# Side-chain preferences of a minibinder against an ArsA HSP20-like domain-containing protein

Target, from Thermoprotei: MYQIERIEKHQYEDIYTLSLSENKTKISVEIPAVLFEDLDIDPLKVSKAEVLVSGEKPDLELWDVVLRATVFDIKKEDDIETIYASAGGLQIRIRNPKSRELMKSEKIYIALKFKTRKA

Starting minibinder, 67 residues: MSVEELVGRLRKQQLKNIFGEPVDEEEVEELYEELLEIAEEENDEELKIEVKGMYYNFKKDGIIHVR

In silico complex, binder last:
Amino acid sequence: MYQIERIEKHQYEDIYTLSLSENKTKISVEIPAVLFEDLDIDPLKVSKAEVLVSGEKPDLELWDVVLRATVFDIKKEDDIETIYASAGGLQIRIRNPKSRELMKSEKIYIALKFKTRKA
Amino acid sequence: MSVEELVGRLRKQQLKNIFGEPVDEEEVEELYEELLEIAEEENDEELKIEVKGMYYNFKKDGIIHVR
């Protein structure tokens, strides 16, 4: 279960950037705002998310959103590796990935299931 | 033309691609090349990553499921 550290809306575009963390792994993902409308989810009330990052296509029915992305860069700084991927232009960054097998994949899937905070 | 304006134009084409609208592919290629050149000349690694990530021609990529 990933904690939502921050949700930012881009000032000039209708896209949210979600910053998520679980242990030492940090994920940044861009999600178009219209998807939250389609899901009937208030992005400002999202506190946690289930996240799967996989080289194999997941069971779509289990997830709120599934992205397919191409890895276009991997950088290592201070012994920390960061995967940079794009899902048709939506930017995804995975810092300190849990699986080294992701480091070898050209295509990855990012699946998310949002958890909202109750009032 | 500013870097911010060029990025905005490329992002607009990228969003069209994501939602299945027609994309001006010539404009995308021109913007990509110009922004990469600027990023290389200024040694701006963050801009380079941003521009590469917005390049829409990664085949069959994008949103494949919304519940």

The site was formed largely by target strands and loops. Binder helix 1 lay against the target's Glu13, Ile15, Glu30 and Pro32, and helix 3 against its Phe72, Tyr84 and Ser86. The binder's C-terminal strand and flanking loops paired with the target backbone from Asp64 to Arg68.

All structures and effects described here were computed, and remain plausible but untested predictions. Each round mutated the best design so far, termed the reference, and was judged against it.

## Round 1: Gly53Glu

Gly53Glu was expected to reduce affinity sharply. The backbone of Gly53, in helix 3, had hydrogen-bonded to target Ser86, whereas the mutant could not be placed reliably on the target. So close an approach probably left no room for glutamate.

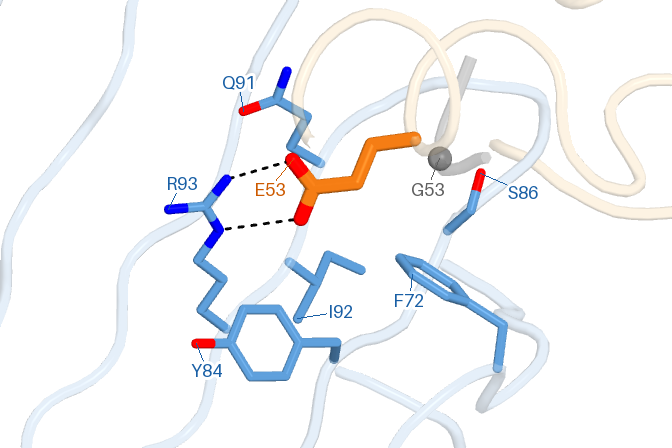
Gly53Glu near target Phe72, Tyr84, Ser86 and Gln91, with the old side chain gray, the new one orange and target residues blue. Only one of the repeated predictions is pictured each time, with dashes for its possible hydrogen bonds; a bond that most other predictions lack is treated as absent in the text.

## Round 2: Glu21Gln + Tyr56Val

Glu21Gln + Tyr56Val was expected to leave affinity about unchanged, and the reference stood. Loop position 21 made no lasting target contact in either form. In helix 3, Tyr56 had only grazed target Gly88, so little was apparently lost when valine fell short of it.

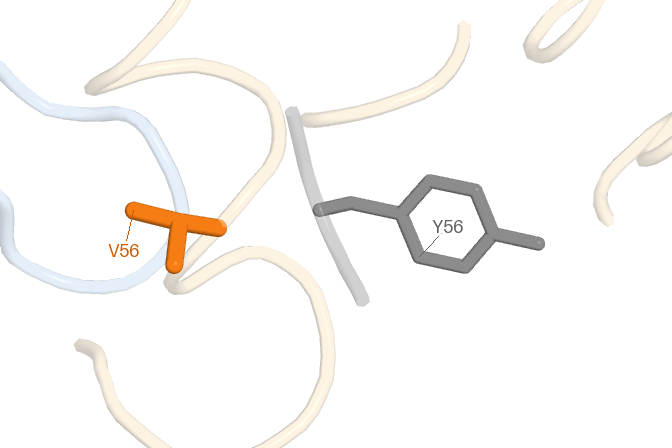
Tyr56Val, with the old binder superimposed on the new model and no target residue near enough to draw.

## Round 3: Leu15Glu + Glu45Asp

Leu15Glu + Glu45Asp was expected to reduce affinity, and gave no dependable binding mode. Leu15 in helix 1 had rested on target Ile15, and Glu45 in helix 3 had formed a salt bridge with target Lys75. Either charging a hydrophobic contact or shortening the acid could have been responsible.

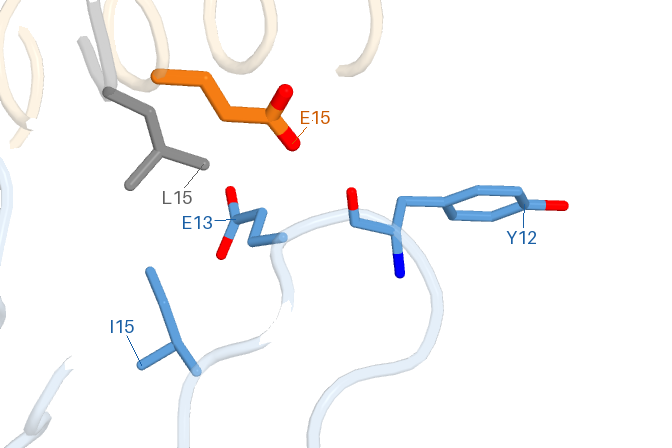
Leu15Glu beside target Tyr12, Glu13 and Ile15.

## Round 4: Glu50Ser + Arg67Tyr

With Glu50Ser + Arg67Tyr, a large loss of affinity was expected, and the complex became uncertain. Glu50 in helix 3 had hydrogen-bonded to target Gln91, and the terminal Arg67 had bonded to and lain against target Asp64. These bonds used the binder's backbone, so they did not readily explain the loss.

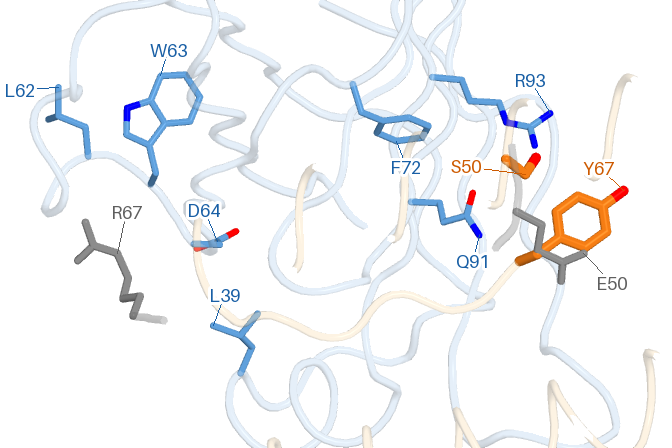
Glu50Ser + Arg67Tyr, superimposed on the earlier complex, near target Asp64, Gln91 and Arg93.

## Round 5: Lys12Val + Glu50Arg

Lys12Val + Glu50Arg was expected to enhance affinity and became the reference. Position 12 in helix 1 stayed clear of the target. Arg50 kept the backbone bond to target Gln91, leaned against that residue and added a salt bridge to target Glu13. Binder Glu4 and Glu5 also reached target Tyr12. The charge reversal offered a plausible explanation, although neither mutation was tested alone.

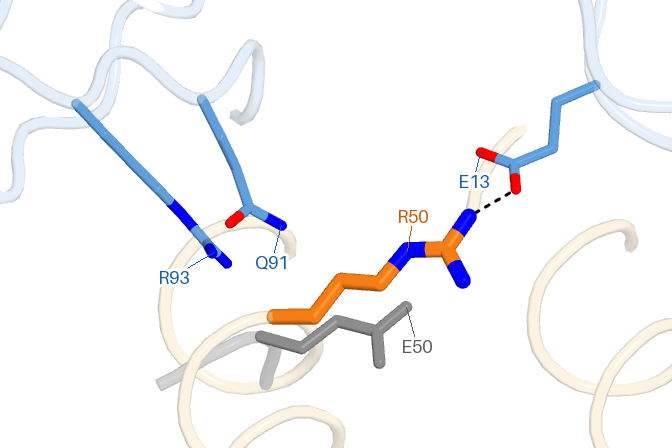
Glu50Arg with target Glu13, Gln91 and Arg93.

## Round 6: Ile49Arg

No appreciable change in affinity was expected from Ile49Arg, which was not retained. Ile49 in helix 3 had nestled against target Phe72, Lys75 and Tyr84. Arginine kept Tyr84 and paired with target Asp73, but sat near the positive Lys75, which lost its salt bridge to binder Glu45. Gains and losses apparently cancelled.

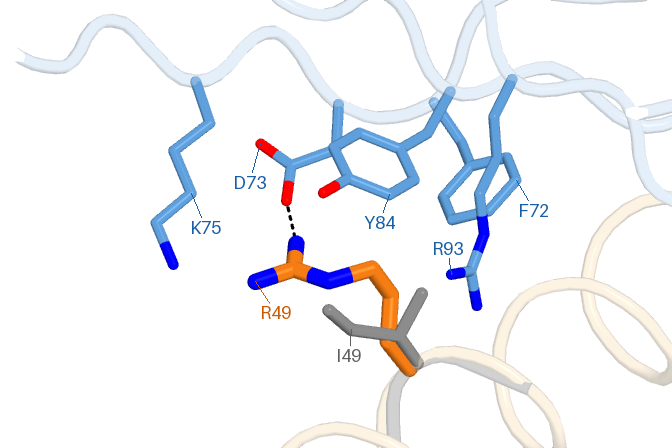
Ile49Arg among target Phe72, Asp73, Lys75 and Tyr84.

## Round 7: Phe19His + Glu46Asp

Phe19His + Glu46Asp was expected to reduce affinity severely, and no trustworthy complex emerged. Phe19 in helix 1 had covered target Pro32, Val34 and Leu35, while Glu46 in helix 3 had paired with target Arg93. Histidine may have been too polar for that patch, or aspartate too short for the salt bridge.

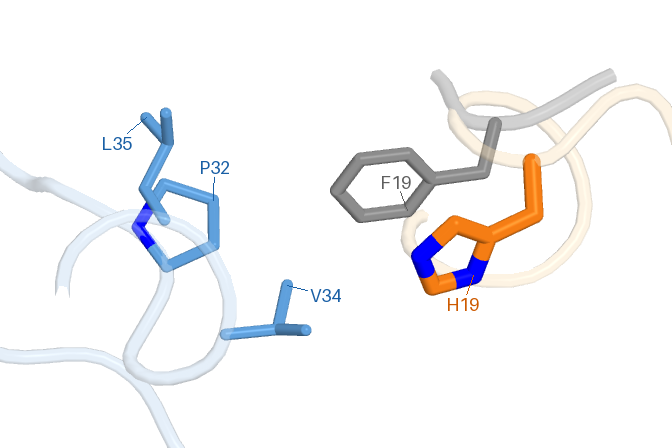
Phe19His facing target Pro32, Val34 and Leu35.

## Round 8: Arg11Val

Arg11Val was expected to reduce affinity. From helix 1, Arg11 had formed salt bridges with target Glu13 and Glu30, touched target Ile15 and hydrogen-bonded to the backbone of target Gly89. Of these, valine merely touched Glu13, suggesting that this acidic region called for a long, positive side chain.

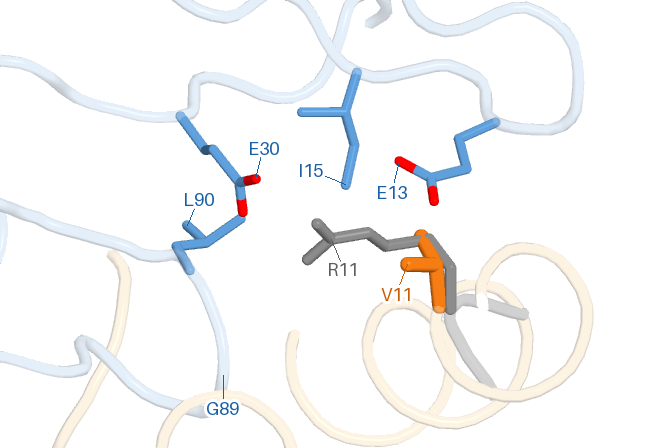
Arg11Val with target Glu13, Ile15, Glu30 and Gly89.

## Round 9: Val7Ile + His65Phe

After Val7Ile + His65Phe, expected affinity was essentially the same, and neither mutation was kept. Ile7 in helix 1 met target Glu13 more fully than valine had. In the strand, Phe65 gave up histidine's hydrogen bonds to the backbone of target Leu60 and Trp63, but added contact with target Glu61 and preserved pairing with target Val66. Extra packing may have offset the lost bonds.

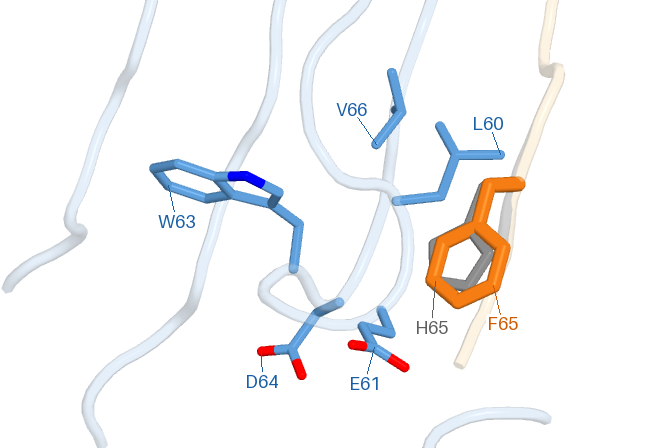
His65Phe near target Leu60, Glu61, Trp63 and Val66.

## Round 10: Arg11Leu + Ile64Val

Arg11Leu + Ile64Val was expected to bring a steep reduction in affinity. Leu11, like valine, touched only target Glu13. In the strand, Val64 stayed paired with target Val66 but lost isoleucine's contacts with target Leu60, Arg68 and Tyr109. Binder Arg50 also switched from target Glu13 to Glu30. Losses at both mutated positions probably contributed.

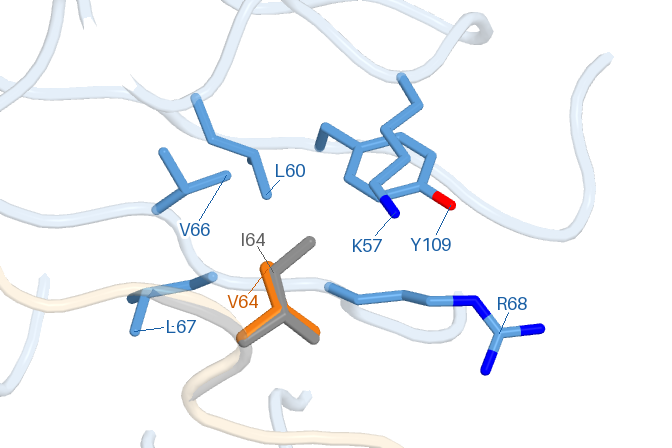
Ile64Val with target Leu60, Val66, Arg68 and Tyr109.

## Round 11: Ile64Glu

Enhanced affinity was expected from Ile64Glu, which joined the reference. Glutamate preserved the strand pairing and the contacts with target Leu60, Val66 and Tyr109, though not Arg68, and formed a salt bridge to target Lys57. Its methylene groups apparently supplied packing while its carboxylate reached the lysine, outweighing binder Ile63's loss of target Pro32 and Leu90.

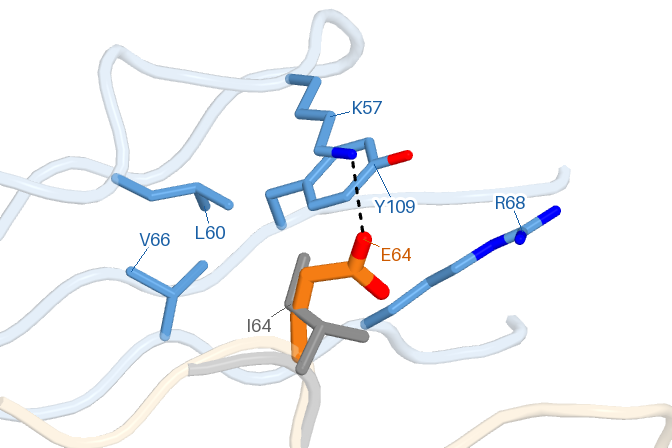
Ile64Glu with target Lys57, Leu60, Val66 and Tyr109.

## Round 12: Asn57Met + Lys60Asp

Asn57Met + Lys60Asp was expected to enhance affinity greatly, and both mutations were carried forward. Met57 in helix 3 brushed target Gly88 and Gly89, where asparagine had made no steady contact. Lys60, in the following loop, had only skimmed target Arg68, whereas Asp60 hydrogen-bonded to it through its own backbone. Binder Tyr56 also settled against target Ser86. Removing a positive charge near Arg68 may have helped, but these modest changes did not fully explain so large a gain.

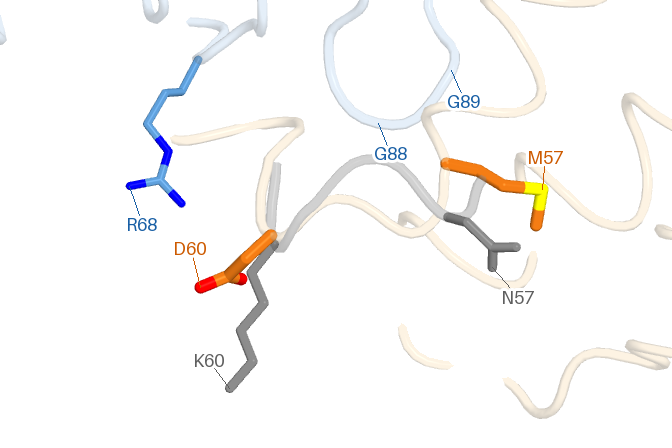
Asn57Met + Lys60Asp near target Arg68, Gly88 and Gly89, with the old binder superimposed on the new model.

## Round 13: Gln14Val + Met54Leu

Gln14Val + Met54Leu was expected to reduce affinity substantially. Gln14 in helix 1 had lain along target Gly88 and Gly89, hydrogen-bonding to the Gly88 backbone; valine retained only the Gly89 contact. Binder Arg11 also lost target Ile15 and its bond to Gly89. Position 54 in helix 3 remained marginal to the interface, making the loss of glutamine the likelier, though unproven, cause.

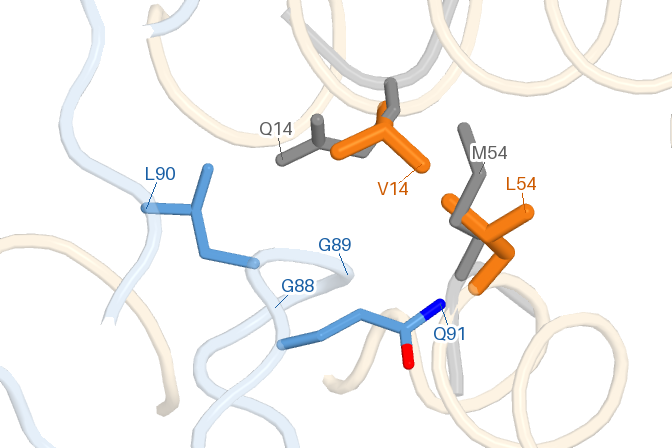
Gln14Val + Met54Leu beside target Gly88, Gly89, Leu90 and Gln91.

## Round 14: Arg11Tyr + Tyr56Ile

For Arg11Tyr + Tyr56Ile, the expected result was much lower affinity. Tyr11 touched target His10, Glu13 and Ile15 and hydrogen-bonded to Glu30, but lacked arginine's salt bridges and its bond to Gly89. Ile56 kept target Phe72 and Ser86, lost Thr70 and gained backbone bonds to Ser86 and Gly89. The new contacts seemingly could not replace the missing charge, although position 56 may have contributed.

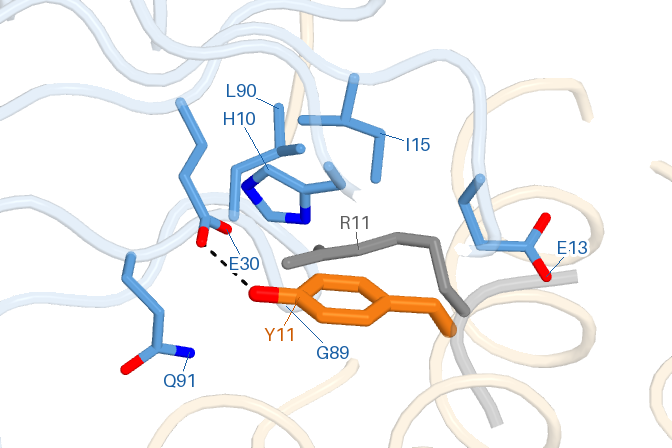
Arg11Tyr with target His10, Glu13, Ile15 and Glu30.

## Round 15: Arg11Tyr + Ile18Leu

Arg11Tyr + Ile18Leu was expected to reduce affinity markedly. Leu18 in helix 1 matched isoleucine's contacts with target Gly88 and Leu90. Tyr11 again traded salt bridges for a hydrogen bond to target Glu30, and binder Arg50 lost its pairing with target Glu13. Tyrosine was never tested alone, but the repeated pattern implicated the loss of Arg11.

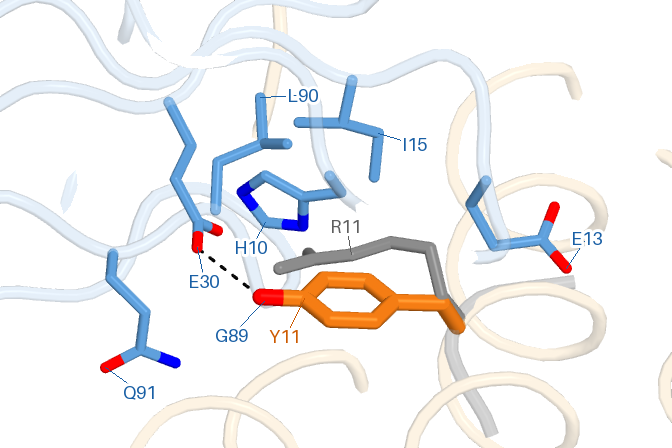
Arg11Tyr near target Glu13, Glu30, Gly89 and Gln91.

## Round 16: Phe19Leu

Phe19Leu was expected to reduce affinity. Where the ring had spanned target Pro32, Val34 and Leu35, leucine only just reached Val34. Hydrophobicity alone therefore seemed insufficient, and the earlier histidine variant was consistent with a need for a large nonpolar ring.

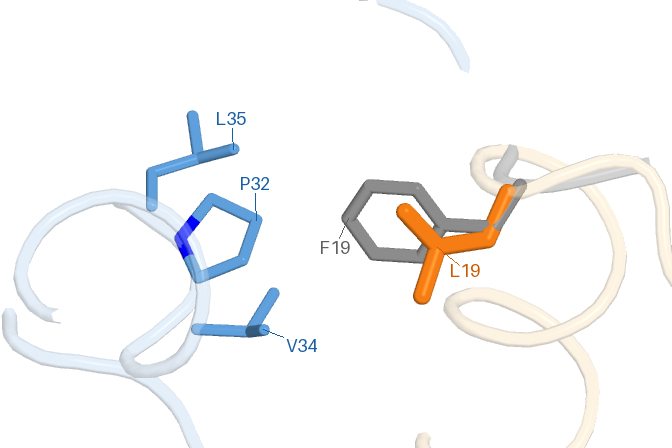
Phe19Leu opposite target Pro32, Val34 and Leu35.

## The final design and the target's preferences

The best design was the reference from round 12, carrying Lys12Val + Glu50Arg + Asn57Met + Lys60Asp + Ile64Glu. Its interface was modelled with confidence, and its affinity was expected to far exceed that of the starting design.

Final sequence: MSVEELVGRLRVQQLKNIFGEPVDEEEVEELYEELLEIAEEENDEELKIRVKGMYYMFKDDGIEHVR

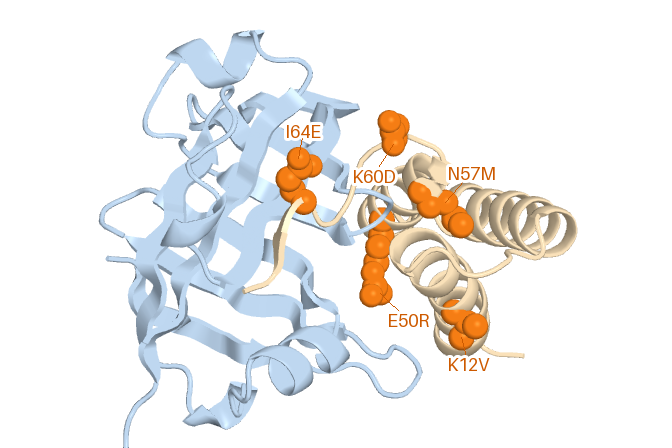
The final complex, with the target pale blue, the binder pale orange and side chains that differ from the start as orange spheres.

The predictions favored a binder that matched the target's local charges. Binder Arg11 suited the acidic Glu13 and Glu30, and Glu64 suited the target's Lys57 while preserving strand pairing. Binder Arg50 near target Glu13, and Asp60 with Met57 near target Arg68 and Gly88, were also favored, though only within paired mutations. Binder Asp61, which bridged target Arg68 and Lys107, was never varied.

Shape mattered too. The models favored phenylalanine at binder position 19 over the target's hydrophobic patch, glycine at 53 against target Ser86 and, less certainly, glutamine at 14 along the target's glycine loop. Binder positions 7, 21, 49 and 65 appeared to tolerate the replacements tried. The predictions argued against a neutral residue at 11, a smaller one at 19 or a bulky acid at 53. More tentatively, they discouraged charging binder Leu15 or shortening its Glu45 and Glu46.